The starting design is a nanobody (VHH) modelled against a bacterial sulfurtransferase of the TusA family. The structures and outcomes described here are all computational predictions, and none comes from an assay.

Target sequence: MEIKETLDTRGMVCPMPVLKTAKRIKEVAKGVLLEVLADDEGAIEDFPAWCEQTGNTFVKYEKREDYFSFIIKKGE

Starting nanobody: QVQLQESGGGLVQAGGSLRLSCAAAGRTDDIYNIGWFRQAPGKEREFVGTMRWSDGAAYYADSVKGRFIISRDNAKNTVYLQMNSLKPEDTAVYYCAAGLRGRSSFFRGAYWGQGTQVTVSS

Numbering runs sequentially along each chain, without an antibody scheme. The nanobody's CDR1 and CDR2 sit on the target's loops, with Y32 and R52 engaging target D40, and N33 and T50 hydrogen bonding to the backbone of target C14. Its framework F47 lies against target P15, M16 and L19, while CDR3 covers the helix carrying target D46, A49 and W50. Each candidate is one edit to the template, meaning the best design so far.

## Candidate 1: N33W

With N33W in CDR1, the modelled interaction gets stronger. The asparagine hydrogen bonds to the backbone of target C14, whereas the tryptophan rests against C14 and P15. A broad ring probably suits this nonpolar patch well enough to repay the lost bond. Nearby, binder F37 picks up target L19 as binder F47 leaves P15 and L19. W33 joins the template.

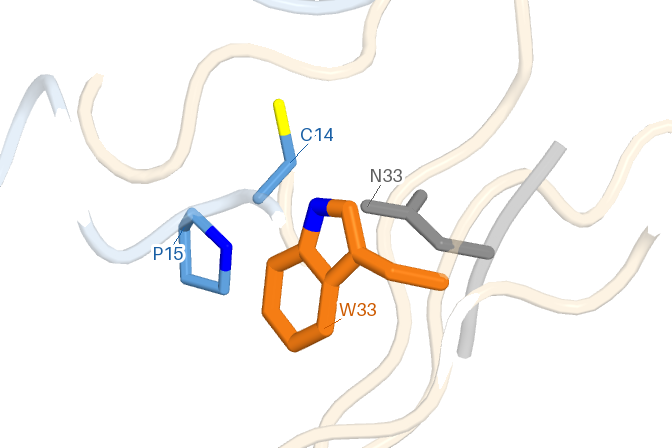
N33W beside target C14 and P15, with the old side chain gray, the new one orange and target residues blue. Here and below, any dashes link polar atoms that lie close in one sampled model; the text follows the consensus of the predictions, so the two can differ.

## Candidate 2: R52G

R52G in CDR2 sends computed binding sharply down. The arginine lies against target D40 and forms a salt bridge with it. Glycine has no side chain to do either, and the model finds no reliable placement for the nanobody, which suggests that this charge pair anchors it.

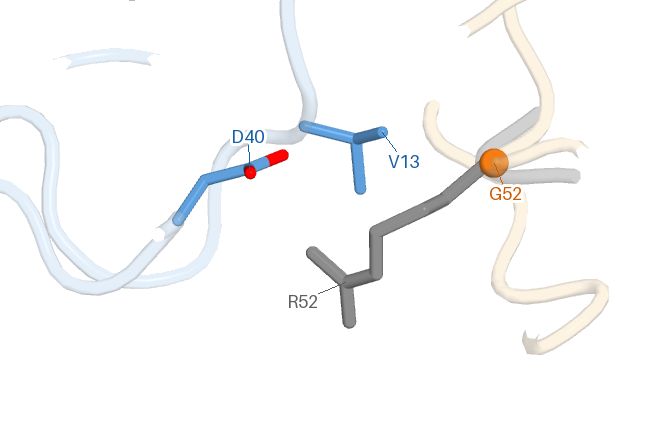
R52G laid onto the earlier pose, with target V13 and D40.

## Candidate 3: S105R

The CDR3 edit S105R is expected to give a weaker binder. Serine makes a backbone hydrogen bond to target D46, but arginine only grazes target Q53. Although acidic residues are close, no salt bridge appears, and the long side chain may simply displace the loop.

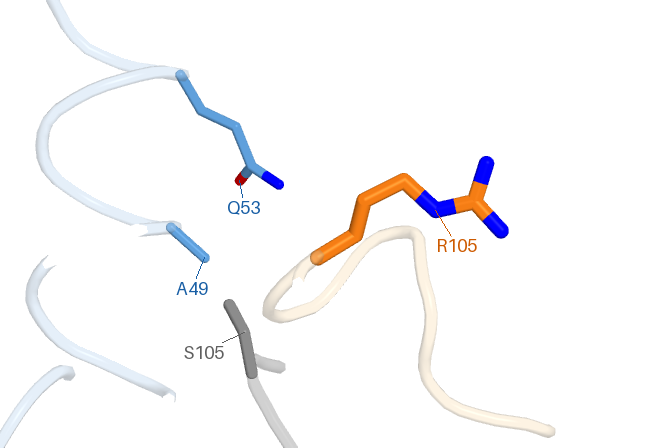
S105R near target A49 and Q53, with the old binder laid onto the new pose.

## Candidate 4: R52I

After R52I, the modelled interaction is much weaker. The salt bridge to target D40 disappears and the nanobody adopts a different pose, with isoleucine against target P15 and M16. That hydrophobic contact seems a poor substitute for the charge pair.

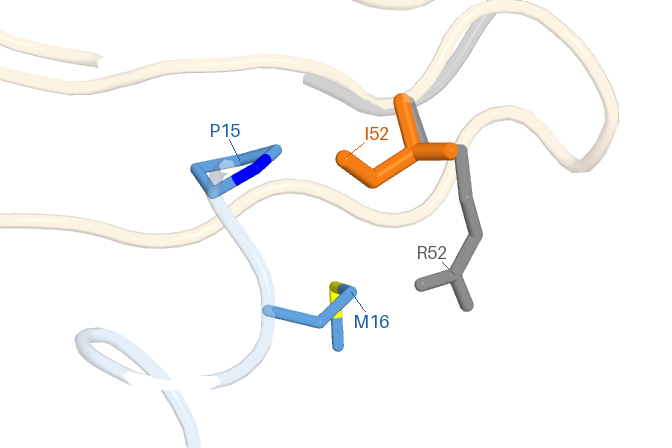
R52I with target P15 and M16, the old binder laid onto the new pose.

## Candidate 5: Y59I

Computed binding falls steeply with Y59I in CDR2. The tyrosine covers target M12, V13 and M16, while the isoleucine variant has no dependable pose. Isoleucine branches close to the backbone and may fit badly here, although there are no new contacts to check that against.

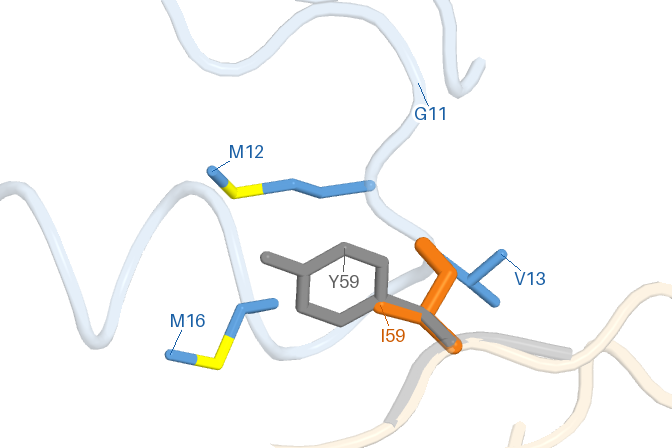
Y59I laid onto the earlier pose, with target G11, M12, V13 and M16.

## Candidate 6: W33V

W33V is expected to be a far weaker binder. Valine keeps the tryptophan's contact with target C14 but does not reach P15. Next door, binder Y32 gives up its hydrogen bonds to target D40 and G42 and shifts toward E45 and D46. That rearrangement may matter more than the smaller side chain itself.

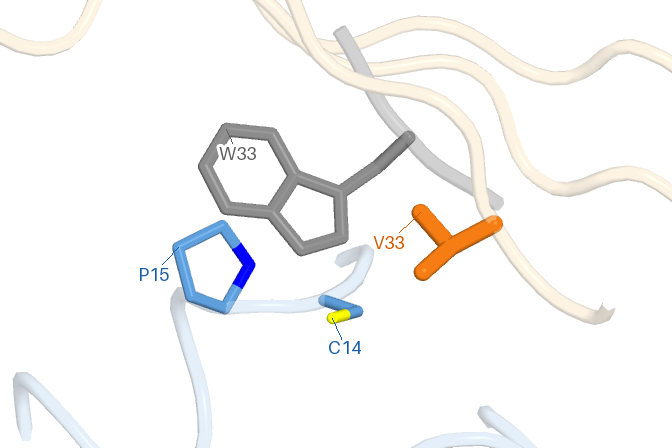
W33V next to target C14 and P15.

## Candidate 7: T50D

T50D in CDR2 lowers computed binding. Threonine nestles against target V13, C14 and P15 and hydrogen bonds to the C14 backbone, while aspartate retains only V13. The missing bond and a charge on a largely nonpolar surface are both plausible costs.

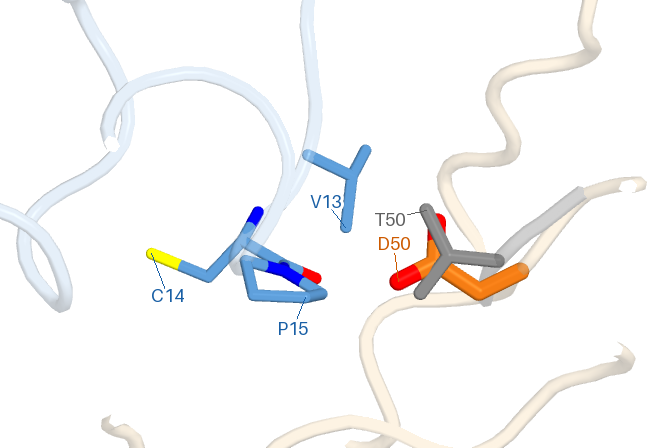
T50D with target V13, C14 and P15.

## Candidate 8: R52Y

The modelled interaction gets far weaker with R52Y. Tyrosine is large and can donate a hydrogen bond, but it cannot reproduce the salt bridge to target D40, and no convincing pose emerges. Together with glycine and isoleucine, this points to a need for arginine's charge and reach.

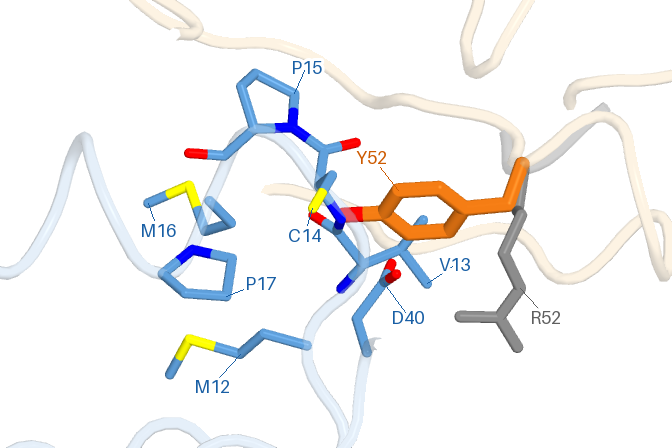
R52Y laid onto the earlier pose, with target M12 through P17 and D40.

## Candidate 9: G102H

G102H in CDR3 is expected to bind more weakly. The glycine backbone hydrogen bonds to target E45, which histidine merely brushes. Binder F106 also slips off target P15 and L19 while gaining V18, so the loop may depend on a shape that glycine allows.

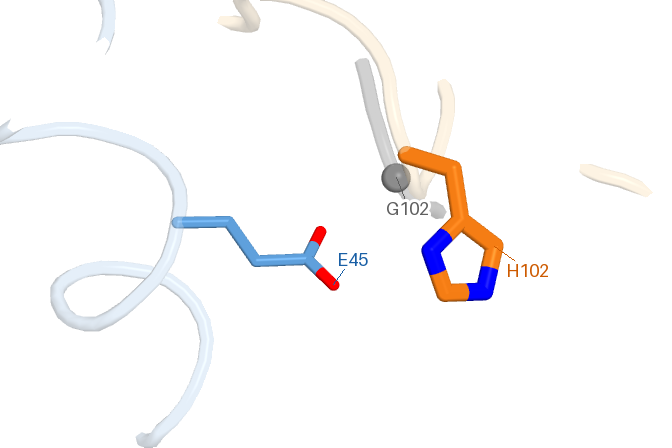
G102H beside target E45.

## Candidate 10: T50S

T50S leaves computed binding about level. Serine loses threonine's packing on target V13, C14 and P15 but keeps the hydrogen bond to the C14 backbone. Set beside aspartate, this suggests that the small, neutral hydroxyl matters more than the methyl group. The template keeps T50.

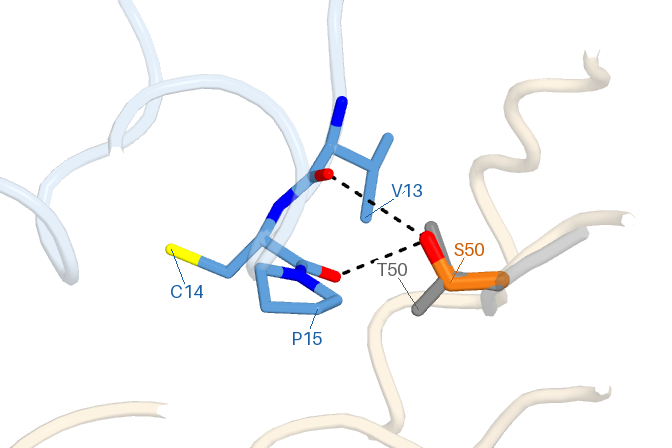
T50S with target V13, C14 and P15.

## Candidate 11: S105T

The modelled interaction is essentially unchanged by S105T. Threonine leans on target D46 in place of serine's backbone hydrogen bond, and binder S104 also loses its bond to D46. A small, neutral replacement seems tolerable even without those bonds. S105 stays.

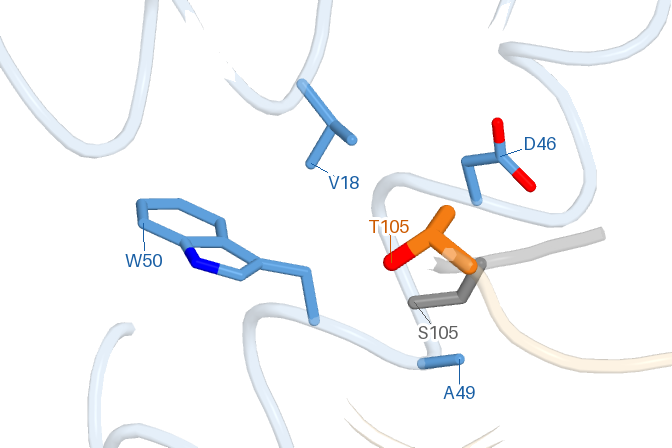
S105T with target V18, D46, A49 and W50.

## Candidate 12: S105E

Computed binding goes down with S105E. Serine's backbone bond to target D46 is lost, and glutamate finds no lasting partner. Repulsion from D46 could contribute, but arginine also does poorly, so a long, charged side chain of either sign appears unsuitable.

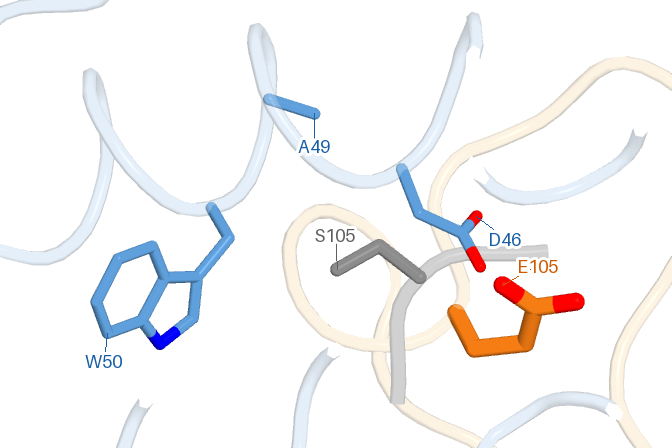
S105E near target D46, A49 and W50.

## Candidate 13: S104N

S104N in CDR3 is expected to bind about as well as the template. The serine's hydrogen bond to target D46 gives way to faint contacts with D46, A49 and Q53. That bond is apparently dispensable, and the edit is not kept.

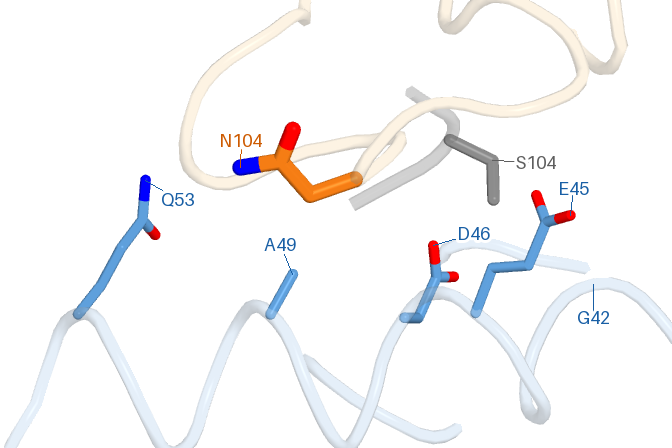
S104N with target G42, E45, D46, A49 and Q53.

## Candidate 14: Y32D

Y32D in CDR1 makes the modelled interaction much weaker. Tyrosine fits against target C14, D40 and G42, hydrogen bonding to D40 and the G42 backbone. Aspartate only skims C14. It is probably too short to fill the site and has the wrong charge for D40.

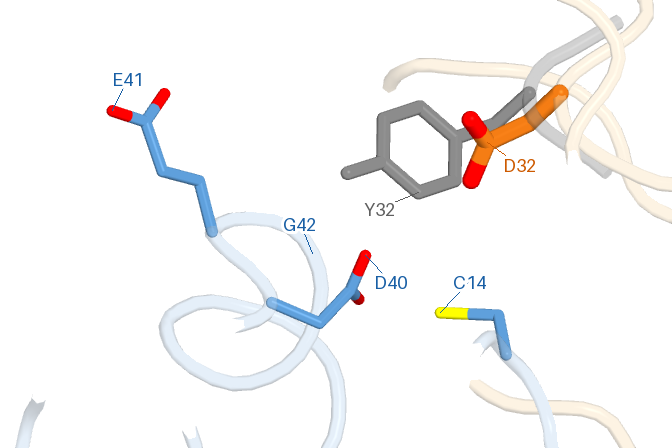
Y32D with target C14, D40, E41 and G42.

## Candidate 15: Y32E

With Y32E, computed binding drops a long way. Glutamate reaches farther than aspartate, but it replaces the tyrosine's packing and hydrogen bonds with a negative charge close to target D40 and D46. Repulsion likely adds to the cost of losing the ring.

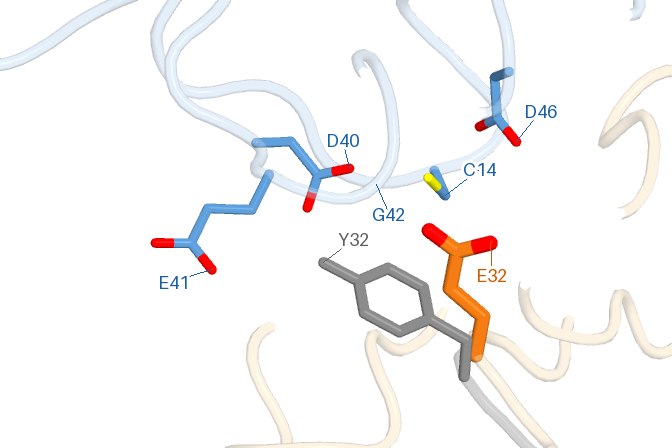
Y32E with target C14, D40, E41, G42 and D46.

## Candidate 16: Y59L

Y59L is expected to be a weaker binder. Leucine touches the same target residues as tyrosine, M12, V13 and M16. Binder S104 loses its bond to target D46, but that also happens without penalty in other candidates, so the contacts do not explain the decline.

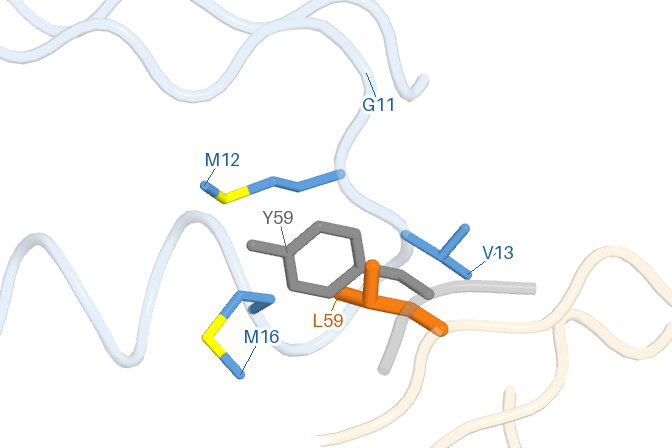
Y59L with target G11, M12, V13 and M16.

## Candidate 17: Y59S

Computed binding goes up with Y59S. Serine gives up tyrosine's contact with target M16, keeps M12 and V13, and adds a hydrogen bond to the V13 backbone. Binder F47 regains target L19, and binder R52 regains V13. A small hydroxyl may let the loop sit closer while making a bond that isoleucine and leucine side chains cannot. The template now carries W33 and S59.

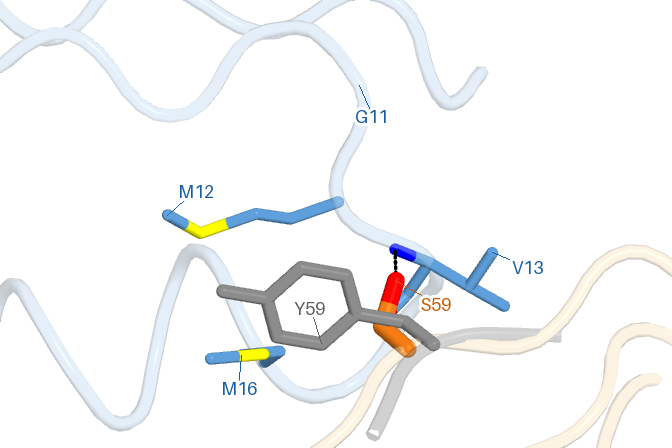
Y59S with target G11, M12, V13 and M16.

## Candidate 18: W33T

On this template, W33T barely changes the modelled interaction. Threonine only brushes target C14, where tryptophan covers C14 and P15. However, binder F47 takes up P15 and binder D62 forms a salt bridge with target K20, which may compensate. Unlike in the valine candidate, binder Y32 keeps its bonds, though the different templates cloud that comparison. W33 is retained.

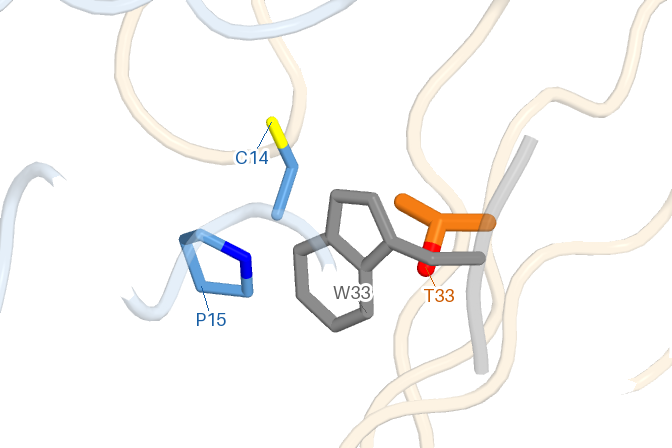
W33T next to target C14 and P15.

## Candidate 19: F107L

The CDR3 edit F107L is expected to give a stronger binder. Phenylalanine contacts target V18, L19 and W50 and makes a backbone hydrogen bond to Q53, whereas leucine rests on P15. Its binder neighbours adjust: F106 gains target V18, S105 takes over the backbone bond to Q53, and S104 meets E45. The smaller side chain probably lets the loop settle better as a whole. L107 is carried forward.

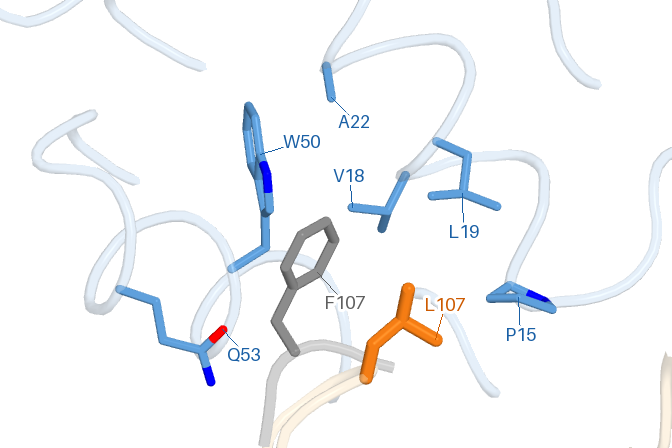
F107L with target P15, V18, L19, A22, W50 and Q53.

## The final design

The best design combines N33W, Y59S and F107L. Its predicted binding is far stronger than that of the starting nanobody, and its interface is modelled with confidence.

Final nanobody: QVQLQESGGGLVQAGGSLRLSCAAAGRTDDIYWIGWFRQAPGKEREFVGTMRWSDGAASYADSVKGRFIISRDNAKNTVYLQMNSLKPEDTAVYYCAAGLRGRSSFLRGAYWGQGTQVTVSS

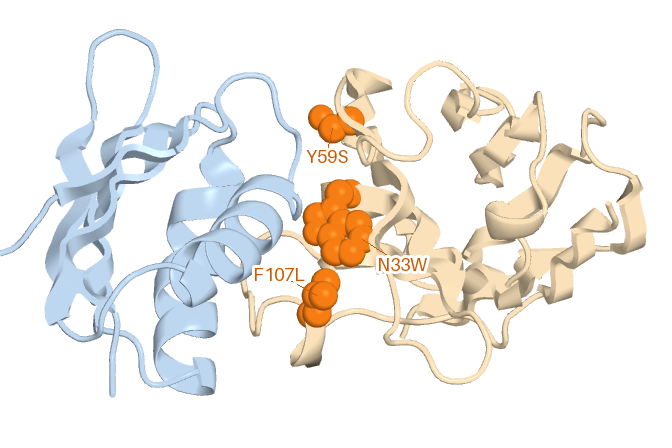
The final complex, with the target pale blue, the binder pale orange and the side chains that differ from the start as orange spheres.

The predictions favor a binder that holds target D40 with a salt bridge from R52 and a hydrogen bond from Y32, whose side chain also reaches the backbone of target G42. Along the target's V13 and C14 backbone, they favor small hydroxyl side chains: threonine or serine at binder position 50, and serine at 59. Tryptophan at binder position 33 covers target C14 and P15, although threonine does about as well alongside S59.

The target's hydrophobic surface around P15, V18, L19 and W50 is met by binder F106, supported by L107 on P15 and framework F37 and F47 on L19. Elsewhere in CDR3, the predictions favor keeping G102 and using small, neutral residues at 104 and 105. They argue against replacing R52, placing acids at binder positions 32 or 50, and using valine at 33, leucine or isoleucine at 59, or long, charged side chains at 105.